The target is a DUF1284 domain-containing protein from Eubacteriales, possibly a single domain of it: MSAPIPLRPHHLLCTQGYSGHGYSKAYVAHMNEVTGRLRTDPDILVRIVFGNDTLCSVCPHASETAEGLLRCDTEAKVRAFDERTAAFAGIHEGIYRYQDLIQRINRSMTPEKMDEICGSCSWAKMSACKANVISGRYLL

The starting binder is a nanobody: EVQLVESGGGLVQAGESLRLSCAASGSIFYFAVLGWYRQPPGKQREGVAAIYGSYYTEYAESVKGRFAISKANAKNTVYLQMNSLRPEDTAVYYCKVRAYGRSYWGQGTQVTVSS

The two are predicted to dock like this:
């Protein structure tokens, strides 16, 4: 049984919106592996964390402390995305099936609410988040 | 807790090959960024190779074409194949795993290349 994958709340949207574009070839390779697993395994577990997660491993905004912890240079902005996503879907820290979480989010999501949650996201123009979330593309 | 164990170091002659391995406890390699670093005598630690996802690799210019990084997710192990070794490759080699909001380092394995 695999250990749950740490994800911050707003990355429940980003892992649905990822469409092969990213900061770098390294980012794309990592995201292909992570989203490939999340999108195809109906029983895959995630651990909701409010902090750096699996996607942050390749993020250009992340740096390391001397102790090896990752720190995000835009943490306040992305934490706000997390808090708004979590509030929208009633999500708390814990372990969940990824499919249960995205179903909960996608069931009530609208394009207007997505703009409220993460309209200032640097990937908003390149991501397929709205289309994929609204259509339920990765619901299994 | 993640533990990393390097192996495969040793003393070899210039032109020979070595293969380093780094095994991790747990199943973190599916979702980790994996790399090898080295610290030559009297110098700062420097990056050697990295692998992202299943296929994308990066190398320091000084090792390009001679070293190859690979991984076996099922074995939770990352490898560094070092061919055509030179005395300047002498260093302590460390594996690094970036996963789950932090980085983990191995204890290091000595590689010594005699002329």

Numbering runs sequentially along each chain, without an antibody scheme. All structures and changes in binding here come from computation, not measurement.

The site combines helices, strands and loops. The binder's CDR1 and CDR2 lie mainly against helical target residues between Lys25 and Arg37 and between Thr54 and Val58. CDR3 reaches the target's Pro6 and its stretch from Glu64 to Leu70. Each variant is built on and compared with the working design, the best so far.

## Val33Glu

The binder is changed by Val33Glu, in CDR1, where valine rests against the target's Ser57. Predicted binding is impaired, and the starting design stays. No reliable pose emerges, though a longer, charged side chain may be hard to accommodate here.

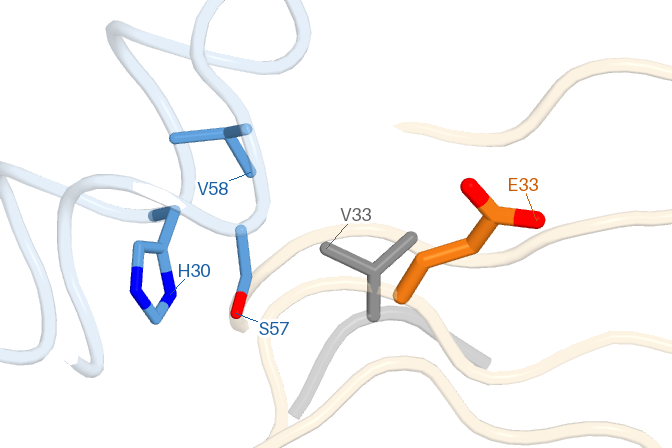
Val33Glu near the target's His30, Ser57 and Val58, with the old side chain gray, the new one orange and target residues blue. Only one of the repeated predictions is pictured each time, with dashes for its possible hydrogen bonds; the text goes by what most predictions agree on, which may be fewer bonds.

## Val33Gly

Val33Gly removes the same valine side chain from beside the target's Ser57. The prediction is a large improvement, and this becomes the working design. Gly33 makes no lasting contact, but its neighbors rearrange: Phe29 and Tyr30 meet the target's Ile5 and Ala32 meets Ser57, while Phe31 leaves Ile5, Val34 and Arg37. Removing bulk probably lets CDR1 settle differently.

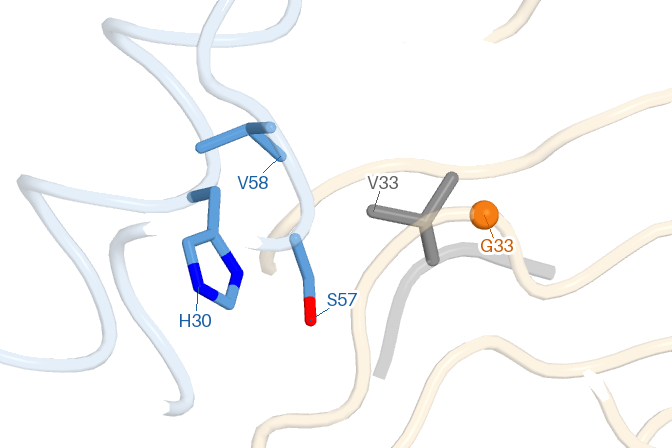
Val33Gly near the target's His30, Ser57 and Val58.

## Phe29Val

Phe29Val shrinks a CDR1 residue that lies against the target's Ile5. The modelled interaction is neither appreciably stronger nor weaker, and phenylalanine stays. Valine touches the target's Glu33 instead, so one contact may compensate for another.

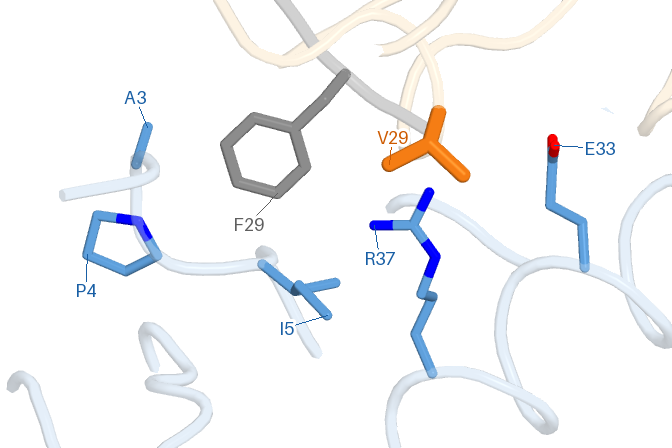
Phe29Val near the target's Ile5, Glu33 and Arg37.

## Tyr30Gly

Tyr30Gly alters a CDR1 residue that contacts the target's Ile5 and hydrogen-bonds through its backbone to Thr54. Predicted binding is enhanced, and the swap joins the working design. Gly30 only grazes the target's His30, Glu33, Val34 and Thr54. New contacts do not explain the gain; glycine's small size or backbone freedom may suit the loop.

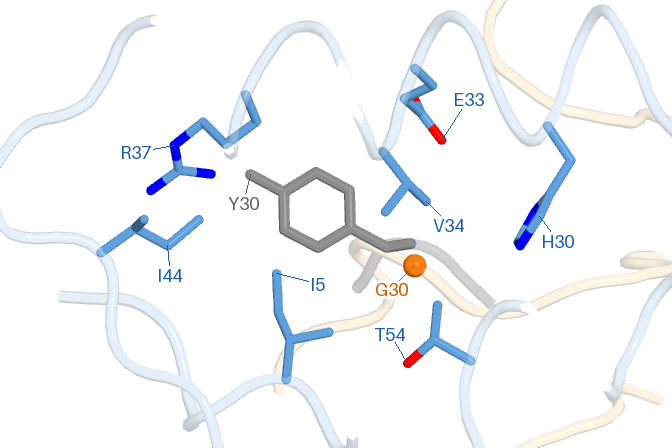
Tyr30Gly near the target's Ile5, His30, Glu33, Val34 and Thr54.

## Gly30Tyr/Glu58Thr

Gly30Tyr/Glu58Thr restores the ring at the lightly touching position 30 and replaces a CDR2 glutamate with no persistent target contact. The computed result is a regression, and neither swap is kept. Tyr30 lies against the target's Ile5 and Pro6, while Thr58 makes no stable contact. Undoing the previous gain could account for the loss, leaving threonine's effect unknown.

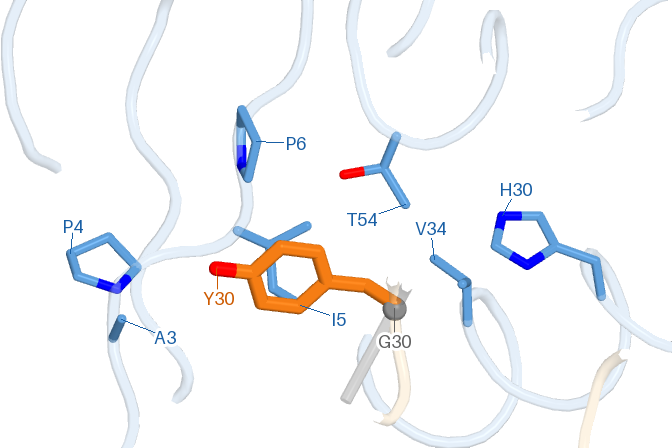
Gly30Tyr near the target's Ile5, Pro6 and Thr54.

## Gly53Arg

Gly53Arg adds a long cationic side chain in CDR2, where glycine skims the target's Ala29, His30 and Glu33. The predicted interaction is much weaker, so glycine stays. The variant has no dependable pose. Although the nearby Glu33 offers an opposite charge, there is probably too little room against the helix.

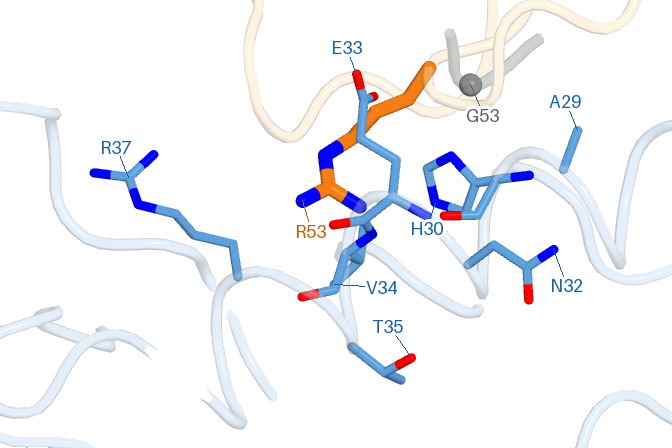
Gly53Arg, laid onto the earlier design's pose, near the target's Ala29, His30 and Glu33.

## Tyr55Leu

Tyr55Leu replaces a CDR2 tyrosine that rests on the target's Ala29 and hydrogen-bonds to Asn32. Modelled binding suffers, and the swap is dropped. Leucine holds no steady contact, although the binder's Tyr56 now reaches Ala29. An aliphatic side chain offers neither a flat ring nor a hydrogen-bonding group, and either absence could matter.

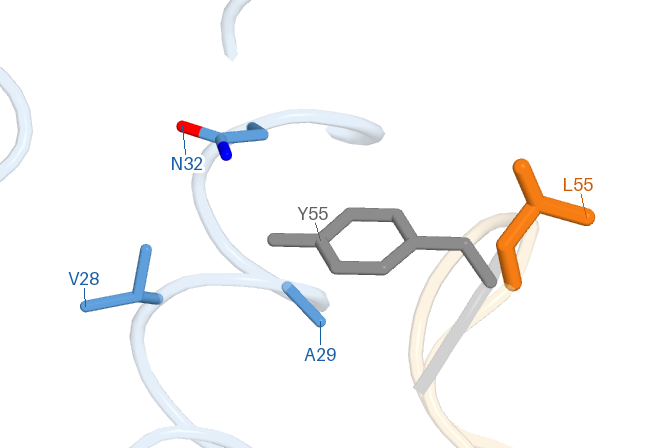
Tyr55Leu near the target's Val28, Ala29 and Asn32.

## Tyr55Trp

Tyr55Trp puts a larger ring in place of the tyrosine that meets the target's Ala29 and Asn32. The prediction falls below the working design, which keeps tyrosine. Tryptophan retains the Ala29 contact but not the bond to Asn32. Both replacements lose that bond, suggesting that tyrosine's hydroxyl matters.

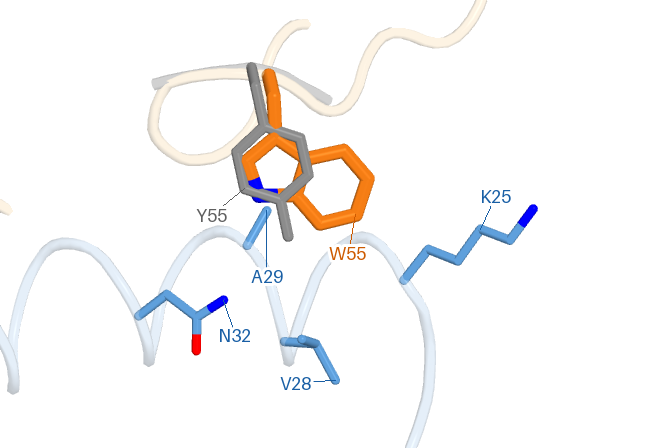
Tyr55Trp near the target's Lys25, Ala29 and Asn32.

## Gly30Lys

Gly30Lys introduces a flexible, charged side chain where glycine brushes the target's His30, Glu33, Val34 and Thr54. The interaction is computed to be far weaker, and Gly30 remains. Lysine contacts the target's Ile5, while the binder's Arg98, over in CDR3, loses its salt bridge to Glu64. Like tyrosine, lysine may be too bulky for the loop's preferred fit.

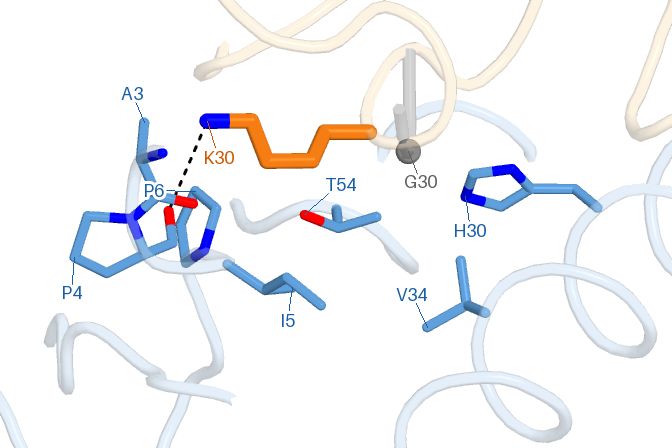
Gly30Lys near the target's Ile5, His30, Val34 and Thr54.

## Lys96Asn/Ser103Gly

Lys96Asn/Ser103Gly changes two CDR3 residues. Lys96 forms a salt bridge with the target's Glu64, and Ser103 hydrogen-bonds to Glu64 and the Gly68 backbone. Predicted binding is severely impaired, and both swaps are discarded.

Asn96 has no lasting partner, and Gly103 scarcely reaches Gly68. The binder's Arg98 also lets go of Ser57, and Arg102 loses its bond to the Glu67 backbone. New CDR1 contacts with the target's Thr54 and His30 evidently do not compensate. The polar network around CDR3 seems to loosen, but neither swap can be singled out.

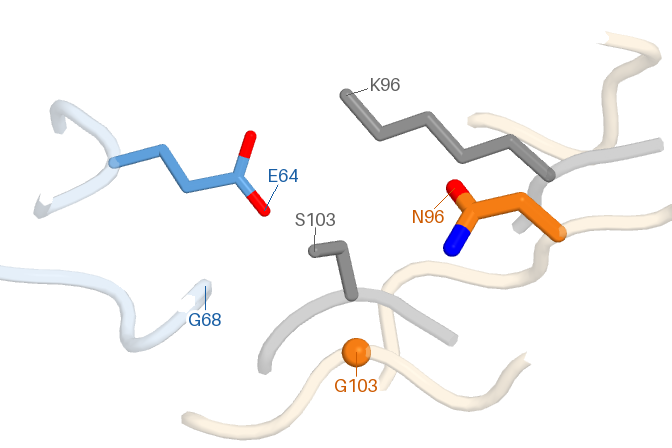
Lys96Asn/Ser103Gly near the target's Glu64 and Gly68.

## Gly53Tyr

Gly53Tyr places a ring where glycine lightly touches the target's Ala29, His30 and Glu33. The model gives a steep regression, and the working design is unchanged. Again no trustworthy pose appears. Arginine and tyrosine differ chemically but are both large, which points to crowding.

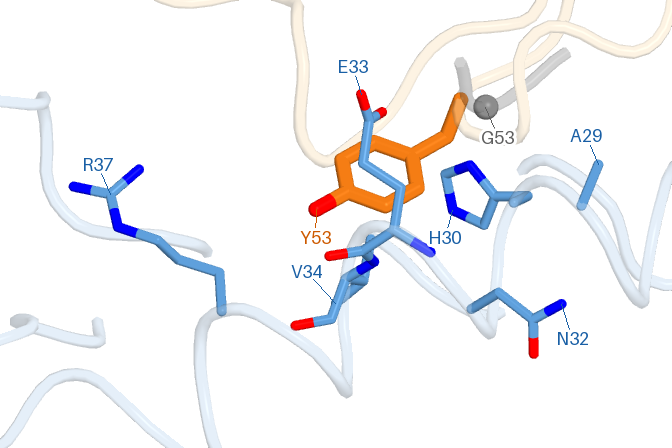
Gly53Tyr, laid onto the earlier design's pose, near the target's Ala29, His30 and Glu33.

## Tyr52Lys

Tyr52Lys replaces a CDR2 ring lying against the target's Ala26. The predicted interaction is much weaker, so tyrosine is retained. The pose is too uncertain to assign contacts. A flexible, charged chain is plausibly a poor substitute for a ring on this small nonpolar patch.

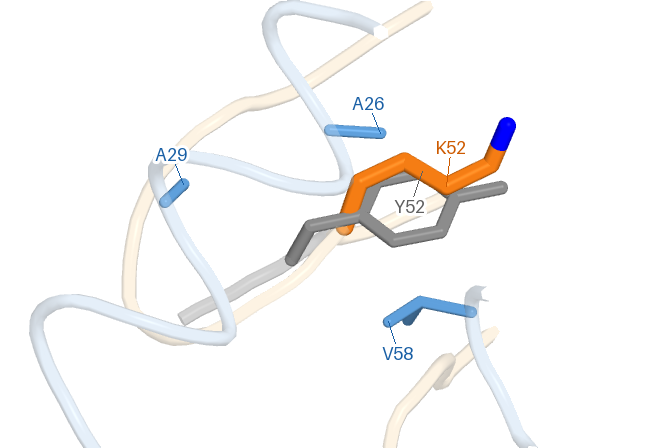
Tyr52Lys, laid onto the earlier design's pose, near the target's Ala26, Ala29 and Val58.

## Gly101Arg/Ser103Ala

Gly101Arg/Ser103Ala alters CDR3, where Gly101 pairs backbone to backbone with the target's Leu70, and Ser103 bonds to Glu64 and Gly68. Binding is predicted to improve, and both swaps enter the working design.

The backbone pairings with Leu70 and Gly68 survive, while the bonds from serine's hydroxyl disappear. In CDR1, Phe29 gains the target's Val34, Ala32 gains Val58, and the Gly30 backbone bonds to Ser57. Arginine and alanine are less flexible in the backbone than glycine, so the pair may steady CDR3 and shift the overall fit. Their separate contributions are unknown.

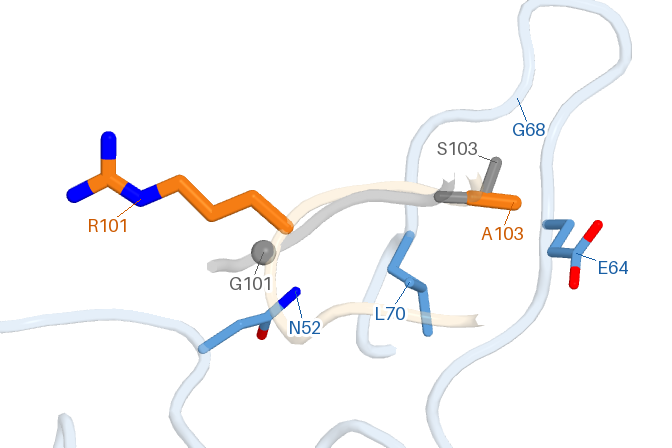
Gly101Arg/Ser103Ala near the target's Glu64, Gly68 and Leu70.

## Tyr100Leu

Tyr100Leu replaces a CDR3 ring that contacts the target's Pro6, Asn52 and Asp53, at a position whose backbone also bonds to Asn52. The computed result is a large step down, and Tyr100 stays. Leucine keeps Pro6, Asp53 and the backbone bond but no longer lies against Asn52. The broader ring probably covers this partly polar surface better.

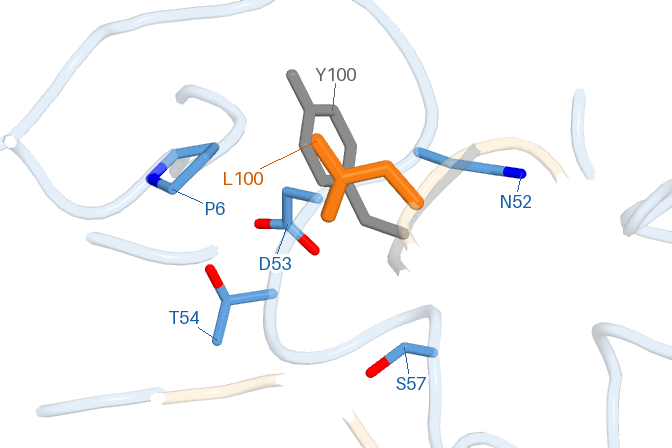
Tyr100Leu near the target's Pro6, Asn52 and Asp53.

## Gly30Tyr/Arg101Gly

Gly30Tyr/Arg101Gly restores two starting residues, at positions whose backbones bond to the target's Ser57 and Leu70, respectively. The modelled interaction is far weaker, and neither swap is kept.

Tyr30 meets the target's Ile5, Pro6 and Thr54 but lacks the Ser57 bond, while Gly101 still pairs with Leu70. The binder's Arg98 and Ala103 gain contact with Glu64, but Phe29 leaves Val34, Arg98 loses its bond to Ala62, and Tyr100 its bond to Asn52. The loss fits the earlier preference for Gly30, though the reversion at 101 may contribute.

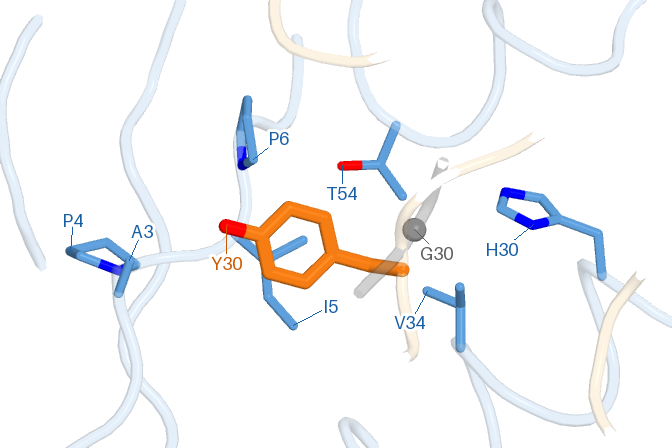
Gly30Tyr near the target's Ile5, Pro6 and Thr54.

## What the target wants

The best design carries Tyr30Gly/Val33Gly/Gly101Arg/Ser103Ala. It has a confidently modelled interface and is predicted to bind far better than the start.

Its sequence is: EVQLVESGGGLVQAGESLRLSCAASGSIFGFAGLGWYRQPPGKQREGVAAIYGSYYTEYAESVKGRFAISKANAKNTVYLQMNSLRPEDTAVYYCKVRAYRRAYWGQGTQVTVSS

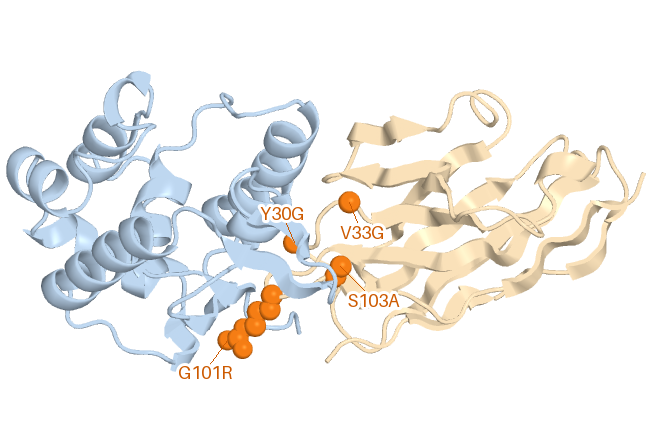
The whole final complex, with the target pale blue, the binder pale orange and side chains that differ from the start as orange spheres.

The predictions favor glycine at binder positions 30, 33 and 53, close to the target's helices. They favor tyrosine at 52, against the target's Ala26; at 55, against Ala29 and Asn32; and at 100, across Pro6, Asn52 and Asp53. Position 29 accepts phenylalanine or valine in the setting tested.

In CDR3, the favored design pairs the backbones of Arg101 and Ala103 with the target's Leu70 and Gly68, while Arg98 and Arg102 bond to nearby target backbone. The binder's Lys96 and framework Lys71 form salt bridges with the target's Glu64 and Glu33, respectively. None of these residues is tested alone.

The predictions argue against adding bulk at the three glycines, giving up those tyrosines, or stripping the side chains of positions 96 and 103 of their bonds together. On this surface, a residue that touches more of the target does not necessarily improve the predicted fit.